# Mutational analysis of a minibinder against a C-C motif chemokine 17-like protein

The target is the C-C motif chemokine 17-like protein from Unidentata.

Target sequence: MASLKTTLLMALILAVFYQQIEATCVTCPKECCFDVKKGLPIPRRNLDFYYKTSSECHLKAVVLVNKKGIPICANPQMSWVKKAMTVLPHKMNSS

Starting minibinder: GYIIITITANGRLRARIRIISKNEKQEKRIRIKKGETTATARFRLKEPGTYAVEARIIDKKGKRKSMSFIARHSANSPSAYTLAYNNN

Modelled complex:
């Protein structure tokens, strides 16, 4: 049988966890790119994570976020971009 | 309801956003000012449905870019889109 203190602690933990998962992104922006990066590849050590543009976009691109938090639109067909995508965390956007 | 269009870039630019359907057409001009990274246009639309969105930008170097896509507008909630530009 759980003690009252243990039961209250579990309830508080569940309430905090539940509040975190209640966030829904009904109005989360769908992202599109105007163009993709030209020029030299970005070194992978300067990149943090990536996500894909919305399926509604005509230009099929990925967004590479650098260590400074700057989003960079990139062509997923380029070899250096494919390499980055294999090692970087993929963050899901709402669609 | 609304369709909300936000332009993001790492430098100043000017943008023209058009929202087009069979029943209505709206246009707004916005800009990202020096030192800012975003600019937002909000469009109040009469009917739910699909809308063609056209965005044209001129960056600080005078480069021109455009894009278009199909946005869906729901009567119950705003639809939001972010359009990203690599400002080299």
């Amino acid at each position: 049988m759980a003690s009252l203190k243990t039961t209250l602690l579990m309830a508080l933990i569940l309430a905090v966890f539940y509040q975190q998962i209640e966030a829904t992104c009904v109005t989360c922006p769908k992202e599109c790119c105007f163009d993709v990066k030209k020029g030299l590849p970005i070194p992978r050590r300067n990149l943090d994570f990536y996500y894909k543009t919305s399926s509604e976009c005509h230009l099929k691109a990925v967004v590479l976020v650098n260590k400074k938090g700057i989003p960079i639109c990139a062509n997923p067909q380029m070899s250096w971009v494919k390499k980055a995508m294999t090692v970087l965390p993929h963050k899901m956007n709402s669609s | 309801g609304y369709i909300i269009i936000t332009i993001t870039a790492n430098g100043r630019l000017r943008a023209r956003i058009r929202i087009i359907s069979k029943n209505e057409k709206q246009e707004k001009r916005i800009r990202i000012k020096k030192g800012e990274t975003t600019a937002t246009a909000r469009f109040r639309l009469k009917e739910p449905g699909t809308y063609a969105v056209e965005a044209r930008i001129i960056d600080k170097k005078g480069k021109r870019k455009s894009m278009s896509f199909i946005a869906r507008h729901s009567a119950n909630s705003p639809s939001a889109y972010t359009l990203a530009y690599n400002n080299n």

All structures and binding effects described here are computed, and none is measured.

## 1. Pro78→Leu and Leu83→Phe

Together, Pro78→Leu and Leu83→Phe make predicted binding weaker than in the starting design, the current lead. One frees a binder loop from proline's constraint, and the other puts an aromatic ring on strand 7. Neither design docks reliably, so contacts cannot explain the loss.

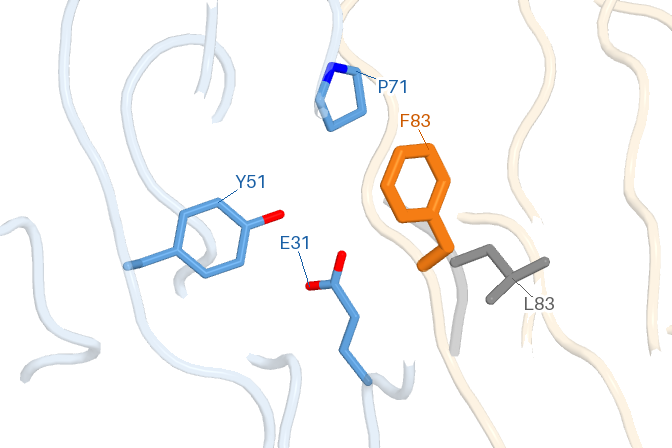
Leu83→Phe near target Glu31, Tyr51 and Pro71, with the old binder laid onto the new pose (old side chain gray, new orange, target blue). In every panel, a dashed line is a polar contact in that particular model; the description keeps to bonds found in a majority of the models.

## 2. Ala55→Leu and Arg72→Lys

I would call Ala55→Leu with Arg72→Lys a loser for predicted binding. The pair adds bulk to binder strand 5 and exchanges one positive group for another on strand 6. The binder's placement remains uncertain, and the two effects cannot be separated.

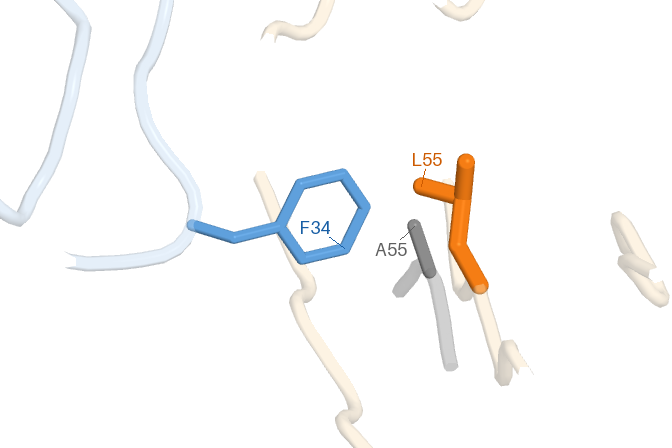
Ala55→Leu, shown with target Phe34.

## 3. Ala84→Lys

Modeled here is Ala84→Lys, which appears to impair binding. A methyl on binder strand 7 becomes a long, positively charged side chain, with no dependable interface to show why this hurts.

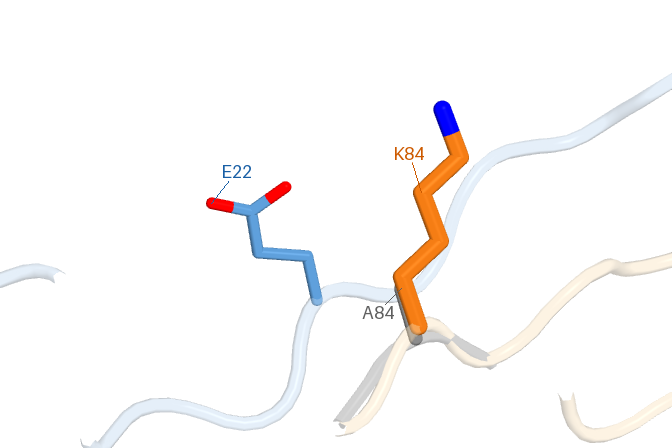
Ala84→Lys near target Glu22, with the old binder laid onto the new pose.

## 4. Ala84→Ser

Ala84→Ser makes predicted binding weaker. Serine adds only a hydroxyl, so lysine's size and charge are unlikely to be the whole story at this binder position. The pose is still unresolved.

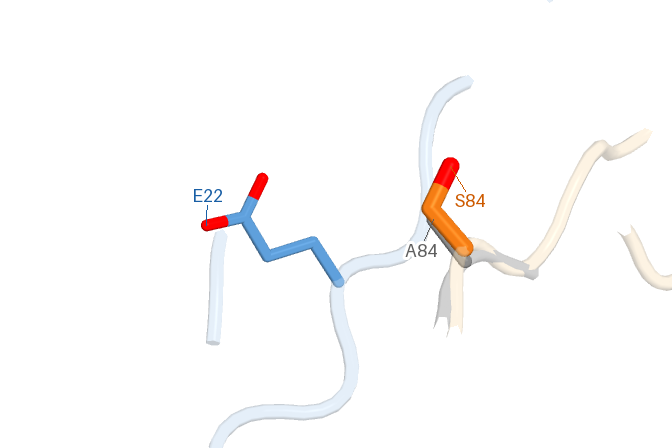
Ala84→Ser near target Glu22, with the old binder superposed on the new pose.

## 5. Leu83→Phe and Tyr85→Trp

I would count Leu83→Phe with Tyr85→Trp as a loss for predicted binding. Both enlarge side chains on one face of binder strand 7, but the extra aromatic surface yields no trustworthy complex. Neither can be blamed individually.

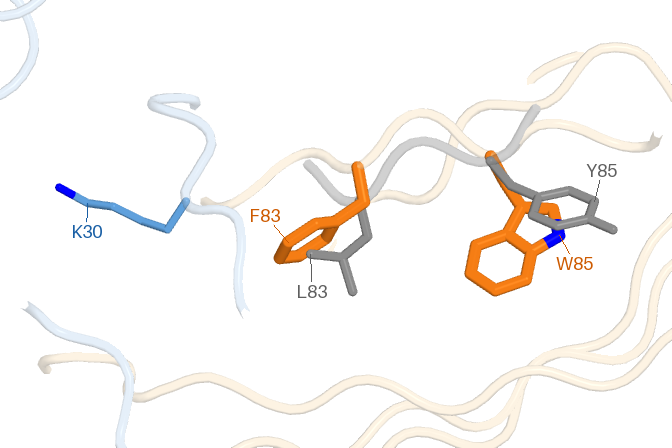
Leu83→Phe and Tyr85→Trp with target Lys30, the old binder laid onto the new pose.

## 6. Leu83→Glu

When Leu83→Glu is modeled, it appears to impair binding. Glutamate puts a negative charge in place of a hydrocarbon on binder strand 7. Hydrophobicity may matter here, although no reliable contacts support that inference.

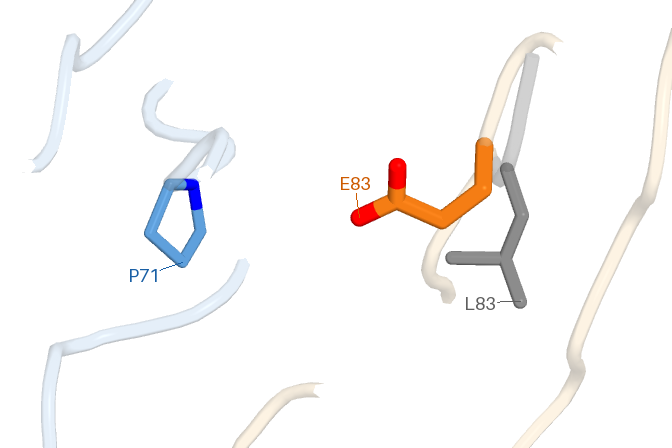
Leu83→Glu near target Pro71, with the old binder laid onto the new pose.

## 7. Ala55→Val

Ala55→Val leaves predicted binding about the same. Valine generally suits β-strands, and binder strand 5 seems to tolerate it, but docking stays uncertain. The current lead keeps alanine.

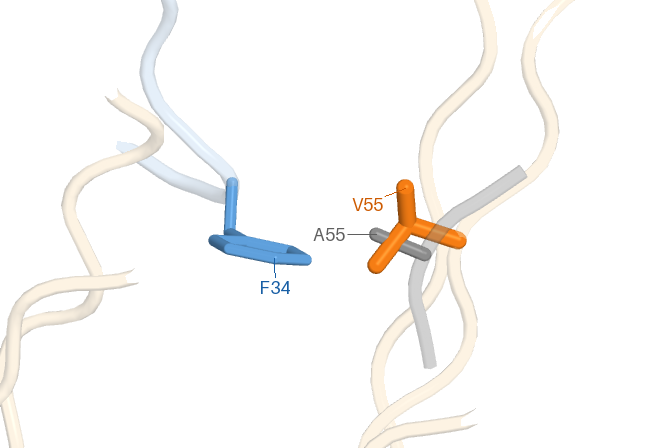
Ala55→Val, shown with target Phe34.

## 8. Ser68→Arg and Leu83→Tyr

I would judge Ser68→Arg with Leu83→Tyr unfavorable for predicted binding. Binder strand 6 gains a large cation and strand 7 a phenol ring. Without a settled pose, the cause remains open.

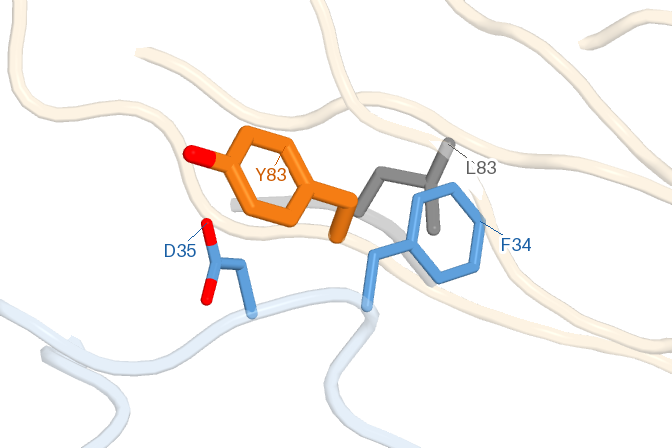
Leu83→Tyr near target Phe34 and Asp35, with the old binder laid onto the new pose.

## 9. Leu83→Ile

In the model, Leu83→Ile appears to impair binding. Isoleucine preserves size and hydrophobicity while moving the branch closer to the backbone. Shape may therefore matter at binder position 83, though neither design docks well enough to tell.

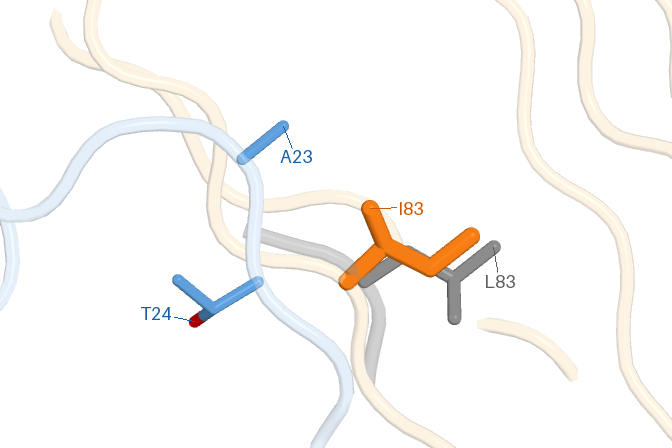
Leu83→Ile near target Ala23 and Thr24, with the old binder superposed on the new pose.

## 10. Ala80→Val

Ala80→Val makes little difference to predicted binding. The slightly larger side chain on binder strand 7 establishes no credible interface, and the starting design remains the current lead.

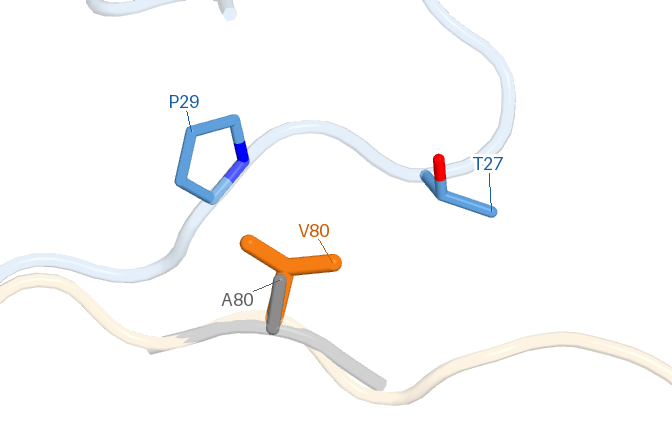
Ala80→Val, shown with target Thr27 and Pro29.

## 11. Ser66→Val and Ala84→His

I would call Ser66→Val with Ala84→His a winner for predicted binding, and this variant becomes the current lead. The binder, previously without a reliable placement, now adopts a defined pose.

On binder strand 7, His84 hydrogen-bonds to target Glu31 and rests against Glu31, Cys33, Pro71 and Cys73. Its backbone pairs with those of target Cys32 and Phe34, as adjacent strands do in a β-sheet. Val66, on binder strand 6, only grazes target Phe34.

Histidine offers both a flat ring and hydrogen-bonding nitrogens, a combination that lysine and serine lack and that plausibly suits this partly polar patch. Valine could also help by stabilizing its strand. Neither mutation is tested alone, so the gain belongs to the pair.

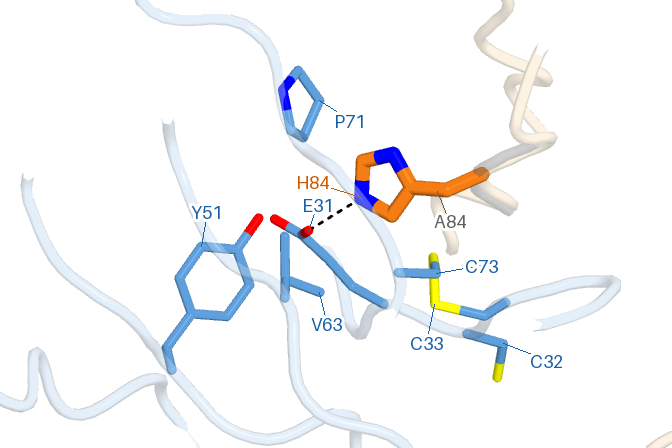
Ala84→His among target Glu31, Cys32, Cys33, Tyr51, Val63, Pro71 and Cys73.

## 12. Ile70→Leu

Modeled next is Ile70→Leu, which appears to impair binding severely. Ile70, on binder strand 6, makes only glancing contact with target Glu56, yet with leucine the pose becomes unreliable. So slight a contact does not explain the loss. Isoleucine's β-branching may help hold the strand in shape.

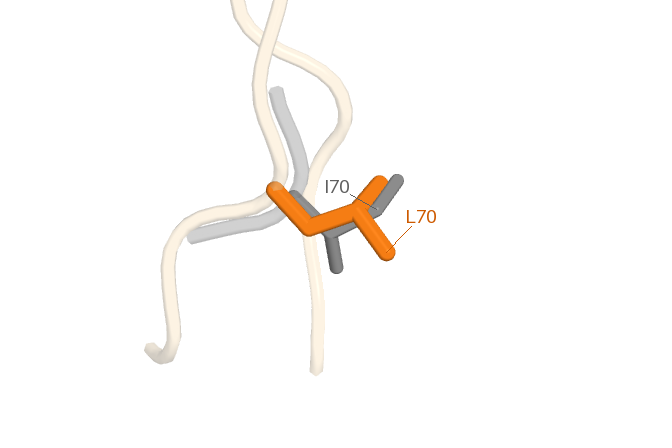
Ile70→Leu, with the variant laid onto the earlier design's pose and no target residue close enough to draw.

## 13. Met67→Glu

Met67→Glu makes predicted binding stronger and joins the current lead. Met67, on binder strand 6, lies against target Cys32, Cys33 and Phe34. Glutamate gives up Cys33, keeps the other two and reaches target loop residues His58 and Leu59, hydrogen-bonding to the backbone of both.

A carboxylate accepts hydrogen bonds from backbone amides far better than methionine does, which probably anchors this loop. Nearby, the hydrogen bond between binder Ser68 and target His58 now joins their two backbones. Binder Phe69 gains contact with target Cys32, while binder Leu83 loses it.

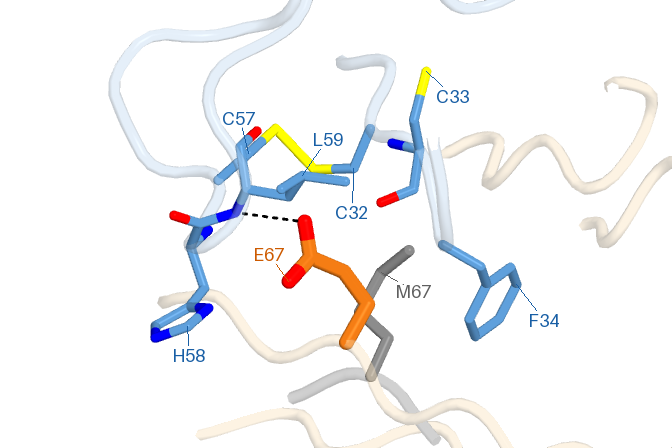
Met67→Glu with target Cys32, Cys33, Phe34, Cys57, His58 and Leu59.

## 14. Tyr85→Phe

I would rate Tyr85→Phe a heavy loss for predicted binding. Tyr85, on binder strand 7, sits against target Phe34 and Asp35, and removing its hydroxyl leaves no dependable pose. A polar tip may suit the neighborhood of Asp35, but the tyrosine shows no hydrogen bond to the target, so contacts do not account for so large an effect.

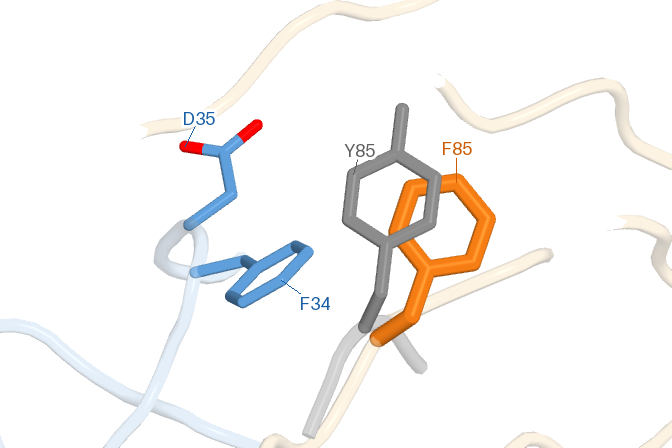
Tyr85→Phe, shown with target Phe34 and Asp35.

## 15. Lys65→Met

The modeled mutation Lys65→Met appears to impair binding greatly. Lys65, on binder strand 6, lies along target Phe34 and Asp35 and forms a salt bridge with the latter. Methionine touches both residues but cannot pair with the charge.

Binder Lys63 takes up a salt bridge to Asp35, while also approaching the like charge of target Lys38. This seems a poor substitute, suggesting that the positive charge is best delivered from position 65.

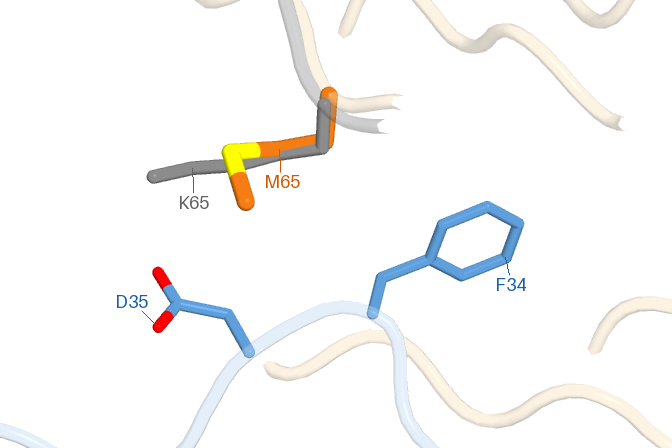
Lys65→Met, shown with target Phe34 and Asp35.

## 16. Ile7→Trp

Ile7→Trp makes predicted binding much weaker. Ile7, on binder strand 1, nestles against target Phe34, and with tryptophan the binder no longer docks convincingly. The indole is probably too large for the space around that phenyl ring.

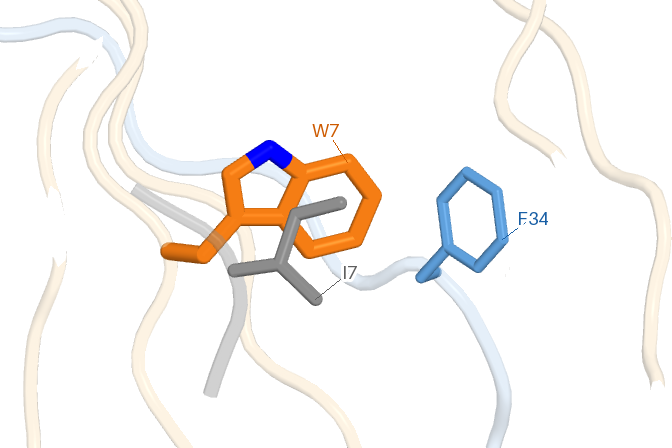
Ile7→Trp, shown with target Phe34.

## 17. Tyr81→Trp

I would call Tyr81→Trp a major win for predicted binding, and it is retained. Tyr81, on binder strand 7, touches only target Lys30. Tryptophan keeps that contact and extends across target Cys32, Ser54 and Glu56. Binder Phe69 also gains contact with Glu56, and binder Leu83 recovers Cys32.

The broader ring plausibly covers surface that tyrosine leaves exposed, linking the target's Cys32 strand to its Ser54–Glu56 loop.

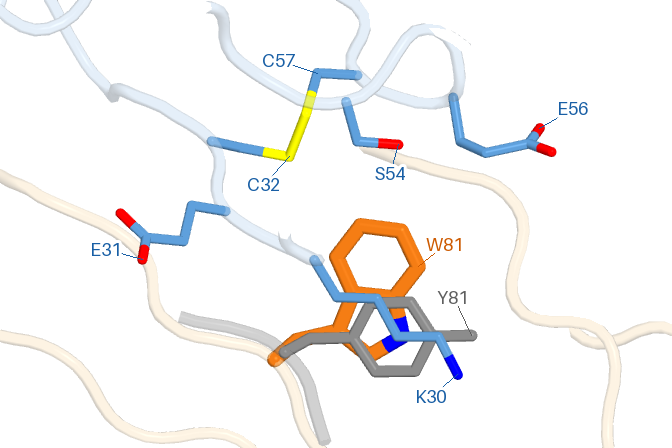
Tyr81→Trp with target Lys30, Glu31, Cys32, Ser54, Glu56 and Cys57.

## The final design and what the target favors

The best design carries Ser66→Val, Met67→Glu, Tyr81→Trp and Ala84→His. It has a well-defined modeled interface and is predicted to bind far better than the starting design.

Final minibinder: GYIIITITANGRLRARIRIISKNEKQEKRIRIKKGETTATARFRLKEPGTYAVEARIIDKKGKRKVESFIARHSANSPSAWTLHYNNN

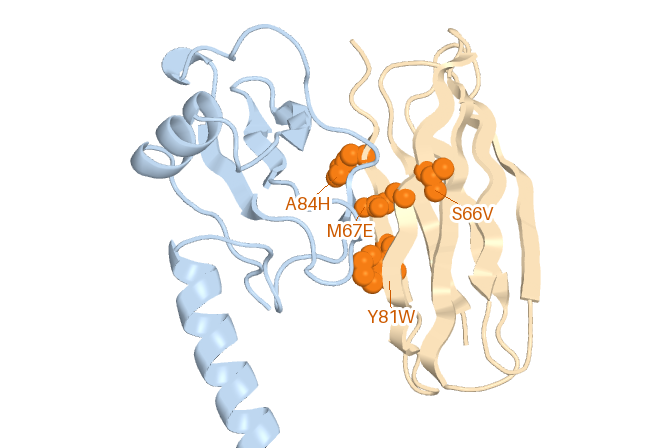
The final complex, with the target pale blue, the binder pale orange and side chains that differ from the start as orange spheres.

The predictions favor a binder that pairs a strand with the target segment from Lys30 to Phe34, here through the backbones of Thr82 and His84. Target Phe34 is the main hydrophobic anchor, surrounded by binder Ile7, Ala55, Ile57 and Leu83 together with Lys65, Glu67 and Tyr85. Target Cys32 is covered by binder Glu67, Phe69, Trp81 and Leu83.

Around this core, the models favor a broad aromatic ring at binder position 81, a positive charge at 65 for target Asp35, and a carboxylate at 67, which in the final complex hydrogen-bonds to the backbone of target Leu59. Histidine at 84 complements target Glu31, though its benefit is seen only alongside Val66. Binder Ser68 and Asn86 add hydrogen bonds to the backbones of target His58 and Cys73, respectively.

The predictions disfavor a bulky ring at binder position 7, loss of the charge at 65, and even the conservative changes Ile70→Leu and Tyr85→Phe. With less certainty, because those variants lack reliable poses, they also favor keeping leucine at 83 and avoiding lysine or serine at 84.